# Tuning a minibinder against a bacterial maturase

The target is a bacterial maturase, or possibly a single domain of one. Its site is mostly helical and rich in lysine and arginine, with leucines and phenylalanines set among the positive charges.

Target sequence: MKRLTSRKKFKAKLLALKEWLKANRTSPVPELMKTVVAKVRGHIAYYGVTDNSHGIGRYVHAVRLLLFKWLDRRGKRGSMTLEKFRQFLNKFPLPRPLILVNLFESR

Starting binder, 76 residues long: MSLKERMEKLIKKEVKKLKKDKEMDMEEKQDYLADFIIIEYVYEGGDVDDGNEDEFWKMVEEALDFIDFGLKLLNQ

Here is the predicted structure of the unmutated complex.
């Protein structure tokens, strides 16, 4: 029962994020990334105190992929290369779920 | 069933629905399909070691390959 609801909630949350990215892809990058980081950090904090910590990695990876695609839509399609995205994430890193999971597990 | 087989089945089904859709233009359908594939791929593929950069980039390339597969079907 709970796993079916969790799957639907996971997908719904990512669908909401992608709609937000679609609508806000032209916002100034620092403001856009402040919001994305806040959303990711909140997700990790909420689920990091539960037994379902493995789903956090899936969420963060989905966020990275959706971010890559929608950043590519700020300009001409194909202008965002994988190398440019690598450099982007170095400048605007997303919270890392593996580090947070380890902190919770130290207890 | 393999991850590739599961993903291709999901993509074919969604492309069939998108081809029947009368409200979205092709650009909207392409972006919708790419987002659909990303979300399904991450869920079906399971967790990935966040500290392993090579594994992350392999995941990105796989997702792009599935997106290319879906877009080719949609454009037929």
């Amino acid at each position: 029962m709970k796993r079916l609801t969790s799957r639907k909630k996971f997908k719904a949350k990512l669908l909401a994020l992608k709609e937000w990215l679609k609508a806000n892809r032209t916002s100034p990058v620092p403001e856009l990334m402040k919001t994305v980081v806040a959303k990711v950090r909140g997700h990790i904090a909420y689920y990091g105190v539960t037994d379902n910590s493995h789903g956090i990695g899936r969420y963060v990876h989905a966020v990275r992929l959706l971010l890559f695609k929608w950043l590519d839509r700020r300009g001409k399609r194909g202008s965002m290369t994988l190398e440019k995205f690598r450099q982007f994430l170095n400048k605007f890193p997303l919270p890392r779920p593996l580090i947070l999971v380890n902190l919770f597990e130290s207890r | 069933m393999s991850l590739k087989e599961r993903m291709e089945k999901l993509i074919k089904k969604e492309v069939k629905k998108l081809k029947k859709d009368k409200e979205m233009d092709m650009e909207e359908k392409q972006d919708y399909l790419a987002d659909f594939i990303i979300i399904e791929y991450v869920y079906e593929g399971g967790d990935v070691d966040d500290g392993n950069e090579d594994e992350f980039w392999k995941m990105v390339e796989e997702a792009l390959d599935f997106i290319d597969f879906g877009l080719k079907l949609l454009n037929q």

The binder meets the site with its second and third helices and the loop between them. Each trial makes substitutions in the template, meaning the best design so far. All structures and binding effects here are computational predictions, with no laboratory measurements behind them.

## 1. What happens with E27R/F56D/E61D/L64E?

In helix 2, binder E27 forms a salt bridge with target R77. In helix 3, F56 rests against target H61 and R64, E61 grazes target L82, and L64 meets target F68 and L82.

The variant ranks far lower. No reliable bound arrangement emerges, so its contacts are unknown. Reversing a paired charge while replacing hydrophobic side chains with acids may remove too much at once.

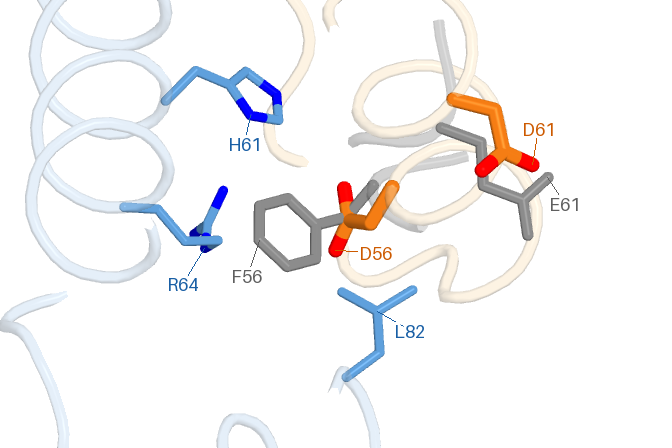
F56D and E61D near target H61, R64 and L82, with old side chains gray, new ones orange and target residues blue. Dashes in these pictures mark polar contacts in a single prediction; a bond that most other predictions lack is treated as absent in the text.

## 2. How does E53R/F56Y/E61D/L64F fare?

Binder E53 pairs with target R86, while the other three positions start with the contacts just described.

This set is expected to hurt binding. Y56 keeps the same neighbors, D61 remains peripheral, and F64 lies against target L65 and F68. R53, however, gives up the salt bridge and approaches target R96, so repulsion may contribute.

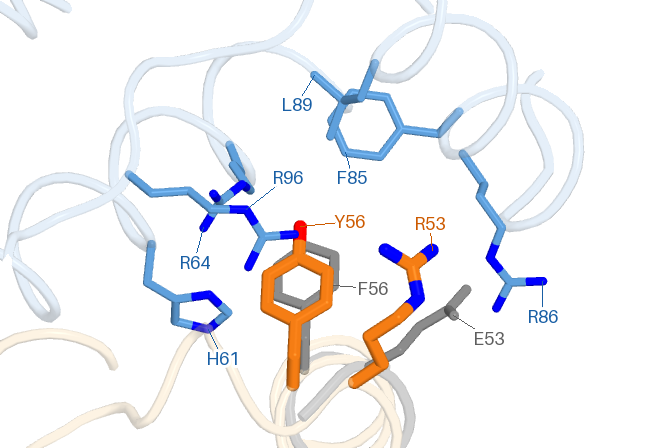
F56Y and E53R with target H61, R64, R86 and R96.

## 3. What does D47P/L64K do?

Binder D47, in the loop, only brushes target H54 and R58, while L64 sits against target F68 and L82.

Predicted binding is about the same, and the template stays. P47 skims target R58 and H61, and K64 hardly reaches target F68. Binder V60 now contacts that ring, perhaps compensating for the missing leucine.

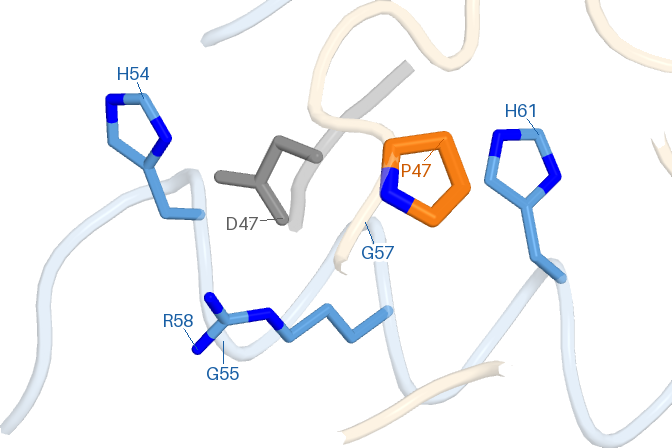
D47P beside target H54, R58 and H61.

## 4. Where does I39L/E40Q/Y43D rank?

In helix 2, I39 nestles among target K11, L14 and L15, E40 pairs with target R7 and K11, and Y43 leans on target R7 and F10.

The modelled interaction gets much weaker. D43 takes over the salt bridges that Q40 cannot make, but loses target F10, and L39 retains only target L14. The relocated charge probably cannot make up for the lost hydrophobic contact.

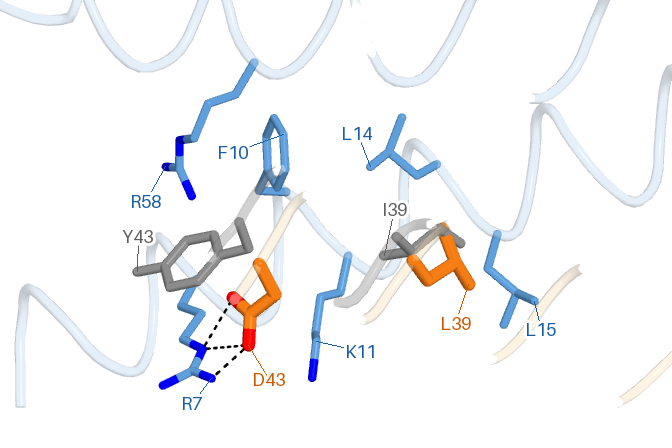
Y43D and I39L with target R7, F10, K11, L14 and L15.

## 5. What follows from K16E/Y32E/E53M/W57M?

Binder K16, in helix 1, has no steady partner, and Y32 in helix 2 grazes target K18. E53 pairs with target R86, and W57 covers target L82, F85 and R86.

The combination is expected to enhance affinity and becomes the template. E32 forms salt bridges with target K18 and K22, despite the nearby target E19. M53 brushes target L89, M57 keeps target L82, and E16 stays unengaged. Elsewhere, binder D50 gains a backbone hydrogen bond with target R64. Either the new charge pairs or a reseating of the loop and helix 3 could be responsible.

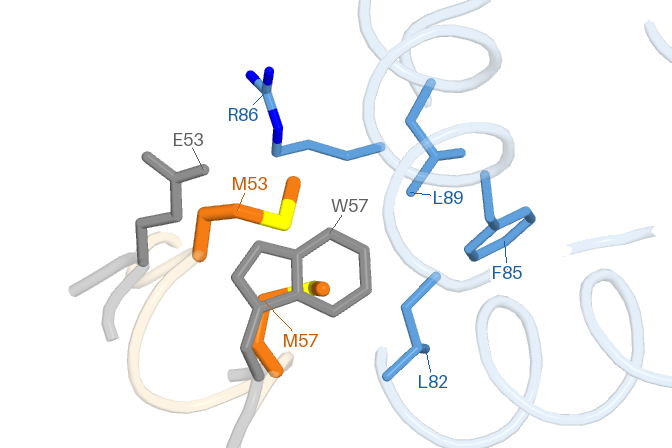
W57M and E53M with target L82, F85, R86 and L89.

## 6. What is the effect of G45M/F56I/K58N?

Binder G45 in the loop and K58 in helix 3 lack steady contacts. F56 now touches target H61, R64, L65 and F85.

This design ranks higher, and all three substitutions carry forward. I56 contacts only target R64, while M45 and N58 find no lasting partner. Binder D50 gains a salt bridge with target R64, and Y41 reaches target L65. The smaller residue at 56 may let its neighbors settle, though its effect is not isolated.

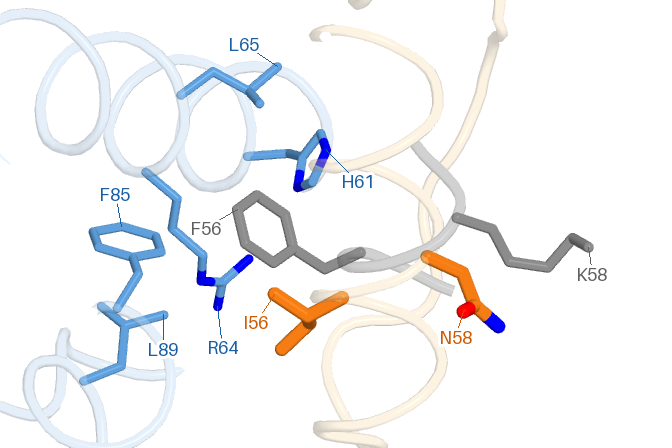
F56I and K58N with target H61, R64, L65 and F85.

## 7. How does the interface respond to E32K/I38L?

Binder E32 pairs with target K18, and I38, also in helix 2, fits against target L65, L66 and K69.

The modelled interaction is essentially unchanged, so the template stands. K32 disengages and L38 loses target K69. Binder D31 switches from target R77 to K18, which may explain why the acid at 32 seems dispensable.

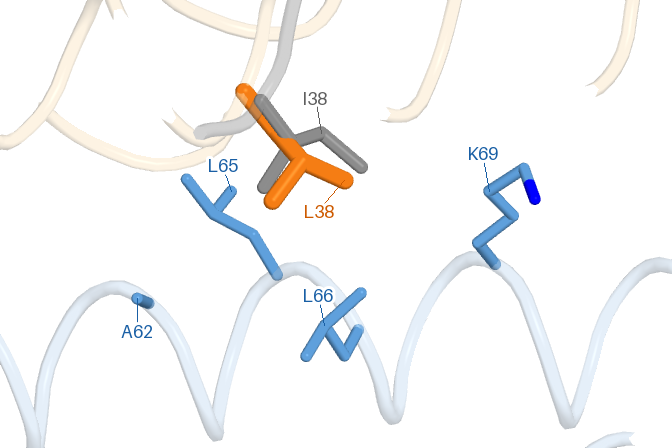
I38L among target A62, L65, L66 and K69.

## 8. What comes of E40Q/Y43F/D50Y?

Binder E40 pairs with target R7 and K11. Y43 contacts target R7 and F10, with a backbone hydrogen bond to target R58. D50 pairs with target R64 and touches target P97.

The variant ranks level with the template and is not adopted. F43 preserves the ring's contacts, Q40 only skims target R7, and Y50 lies against target G57 and P97. Added packing, including binder Y41 against target H61, may offset the lost salt bridges.

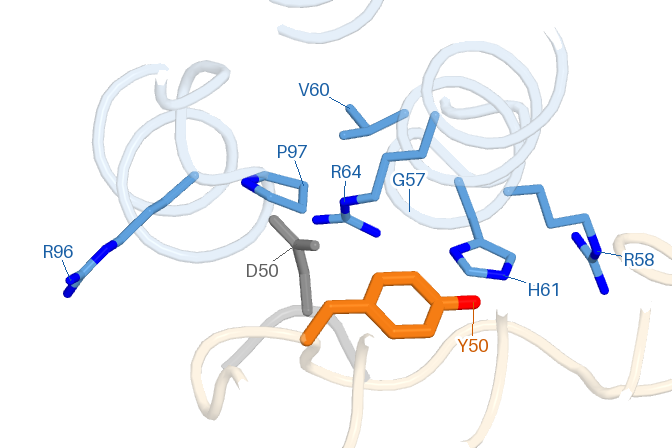
D50Y near target G57, R64 and P97.

## 9. What happens with Y43R/E44Q?

At the end of helix 2, Y43 rests on target R7 and F10, while E44 now only grazes target R7.

The pair is predicted to boost binding and enters the template. Despite their like charges, R43 lies along target R7 and hydrogen-bonds to its backbone. Q44 has no steady partner, and binder D31 trades target R77 for K18. The new hydrogen bond plausibly outweighs the repulsion.

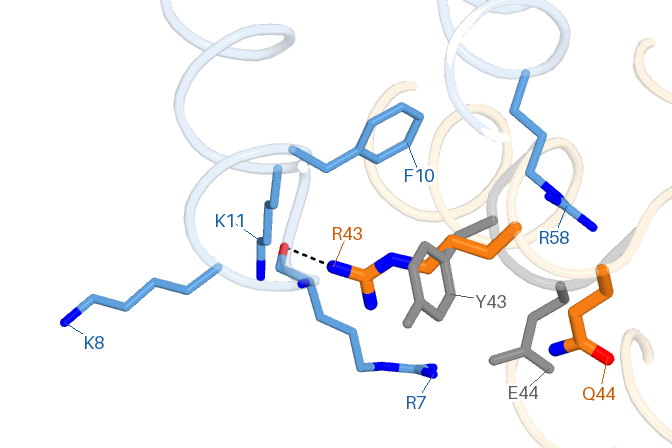
Y43R and E44Q with target R7, F10 and R58.

## 10. How does D47Q/L64F compare?

Binder D47 now hydrogen-bonds to target H54, and L64 touches target F68.

Little change in affinity is expected, and the template is retained. Q47 rests against target H54 without the hydrogen bond. F64 spreads across target L65, F68 and K69, but binder M57 loses target L82, so gains and losses may cancel.

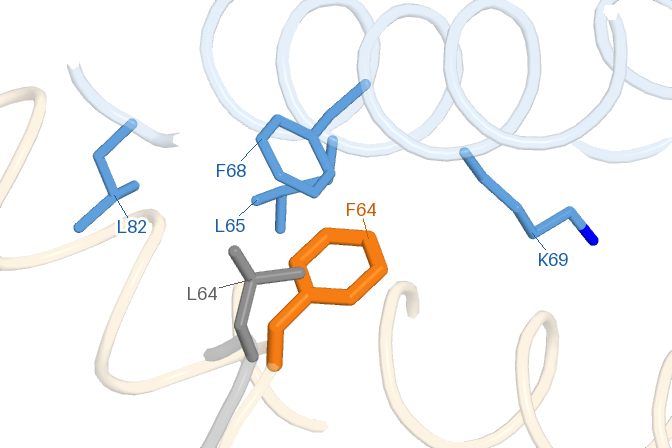
L64F with target L65, F68, K69 and L82.

## 11. What does D35F/V42D/D50W/M57D do?

In helix 2, D35 pairs with target K18 and K69, and V42 sits among target F10, R58, H61 and A62. Binder D50 pairs with target R64, and M57 meets target L82, F85 and R86.

These substitutions are expected to reduce affinity. The binder shifts, with F35 against target K11, L14, L15 and K18, and W50 near target H54. D42 pairs with target R58, while D57 scarcely reaches target R86. The new contacts apparently cannot replace the original salt bridges and methionine packing.

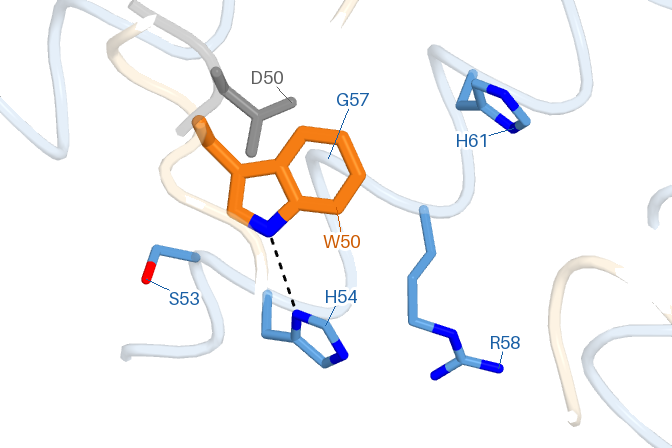
D50W near target H54, G57, R58 and H61, with the old binder overlaid on the new pose.

## 12. Where does R43Y/L64F rank?

Binder R43 hydrogen-bonds to the backbone of target R7, and L64 contacts target F68.

It ranks lower than the template. Y43 regains target F10 but loses that hydrogen bond, and F64 touches target F68 and K69. Since L64F was part of a neutral pair in trial 10, losing the arginine is the likelier cause.

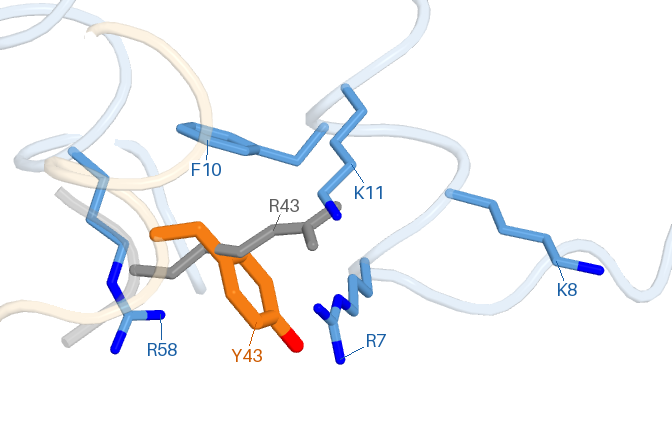
R43Y beside target R7, F10 and R58.

## 13. What is the effect of I39M/D50E/I56A/A63Q?

Binder I39 contacts target K11, L14 and L15, and D50 pairs with target R64. In helix 3, I56 also touches that arginine, and A63 meets target L65.

The modelled interaction gets weaker. M39 loses target K11, and E50 moves its salt bridge to target R96, adding backbone hydrogen bonds with target H61 and R64. A56 and Q63 keep their partners. These contacts offer no clear explanation.

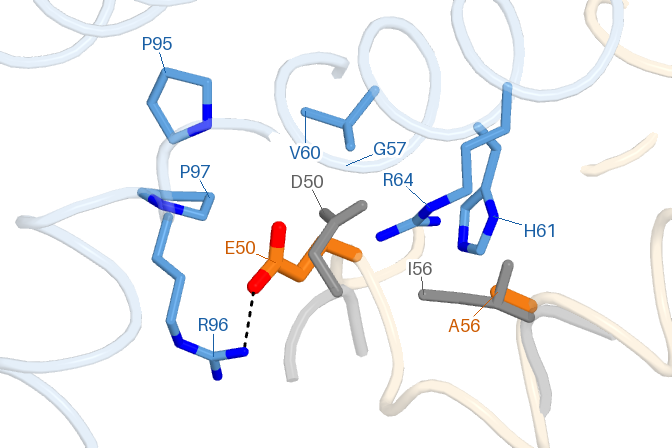
D50E and I56A with target H61, R64 and R96, the old binder superimposed on the new pose.

## 14. What follows from V48E/M57D/M59Q?

Binder V48, in the loop, lightly touches target R64. In helix 3, M59 brushes target H61, and M57 lies against target L82, F85 and R86.

This set is predicted to diminish binding sharply. The binder docks differently, with D57 beside target K11, Q59 grazing target K69 and E48 unpartnered. As in trial 11, M57D accompanies a displaced binder, suggesting that a short acid suits the largely hydrophobic patch poorly.

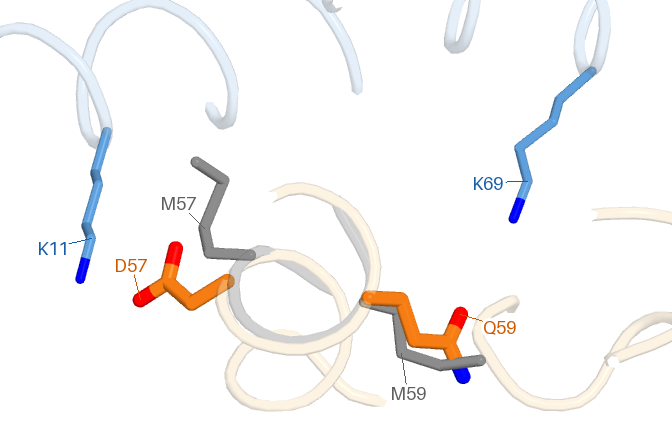
M57D and M59Q with target K11 and K69, the old binder laid over the new pose.

## 15. How does R43V/D47S/E61D/L64A fare?

Binder R43 and D47 hydrogen-bond to the target's R7 backbone and H54, respectively. E61 rests on target L82, and L64 on target F68.

Together the substitutions are expected to hurt. V43 contacts target R7, F10 and K11, and S47 and D61 keep their neighbors, but A64 loses contact. The missing side-chain hydrogen bonds and reduced packing at 64 may both matter.

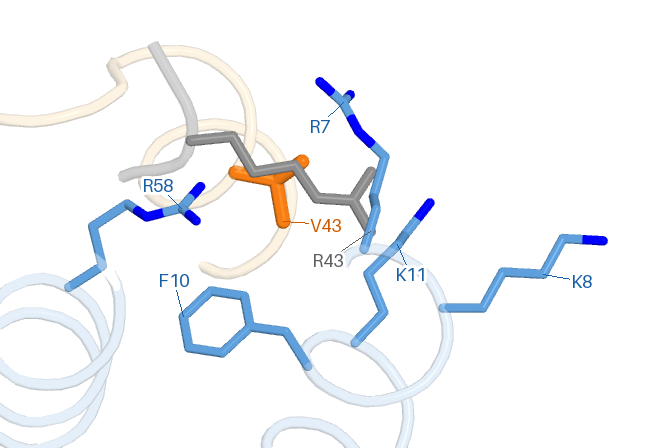
R43V with target R7, F10, K11 and R58.

## 16. What comes of M45V/D47E/I56F?

In this template, binder M45 lies against target R58 and H61. D47 hydrogen-bonds to target H54, and I56 touches target R64.

The design ranks far lower. V45 only skims target R58, and E47 meets target H54 without the hydrogen bond. F56 recovers its broad contact with target H61, R64, L65 and F85. A looser loop may be the cost, or the ring may hinder its neighbors, as trial 6 suggests.

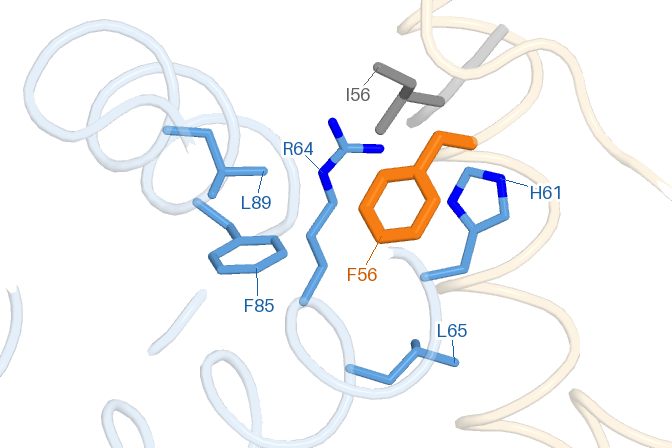
I56F among target H61, R64, L65 and F85.

## 17. What happens with Q30M/M53E?

Binder Q30, in helix 2, grazes target R77, and M53 rests against target R86 and L89.

Predicted affinity holds about steady, leaving the template in place. M30 has no lasting contact, while E53 pairs with target R86 and hydrogen-bonds to target N90. Polar contacts seem to serve about as well as packing here.

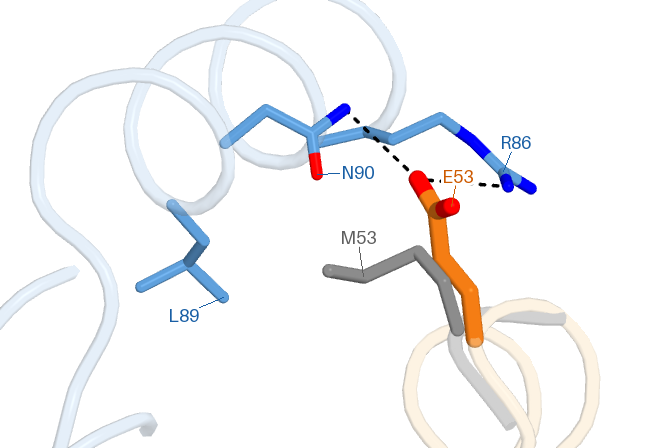
M53E with target R86, L89 and N90.

## What this target wants from a binder

The best design comes from trial 9 and carries K16E/Y32E/Y43R/E44Q/G45M/E53M/F56I/W57M/K58N. It ranks far higher than the start, and its interface is predicted with confidence.

Final sequence: MSLKERMEKLIKKEVEKLKKDKEMDMEEKQDELADFIIIEYVRQMGDVDDGNMDEIMNMVEEALDFIDFGLKLLNQ

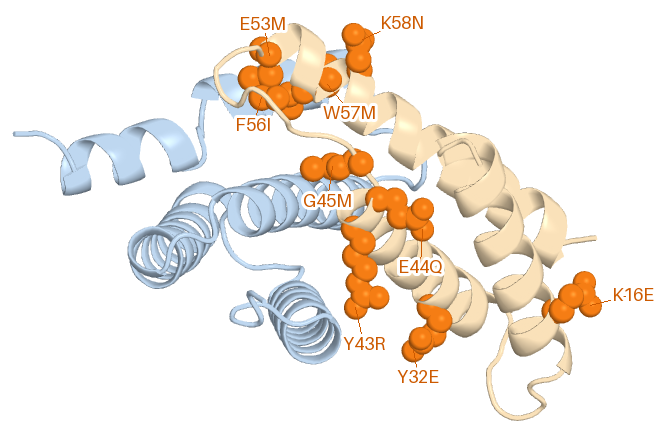
The final complex, with the target pale blue, the binder pale orange and side chains that differ from the start as orange spheres.

The predictions favor hydrophobic packing bordered by well-placed acids. On binder helix 2, D31 and D35 pair with target K18 and K69, and D31 also reaches target R73. Branched, nonpolar I38, I39 and V42 cover target F10, L14, L15, A62 and L65. Arginine is favored at binder position 43, probably because it can hydrogen-bond to the target backbone.

In the loop, the favored arrangement has M45 against target R58 and H61, a polar residue at 47 facing target H54, and D50 paired with target R64. On helix 3, it has medium-sized hydrophobic side chains: I56 against target R64, and M57 and V60 over target L82 and F85. Binder positions 32, 53 and 64 appear more tolerant, though not of every residue.

Because substitutions come in groups, individual preferences remain inferences. The predictions argue against aspartate at binder positions 43, 56 and 57, arginine at 53, and restoring phenylalanine at 56 while shortening M45. Even on this positively charged site, they favor keeping acids out of the positions that supply close packing.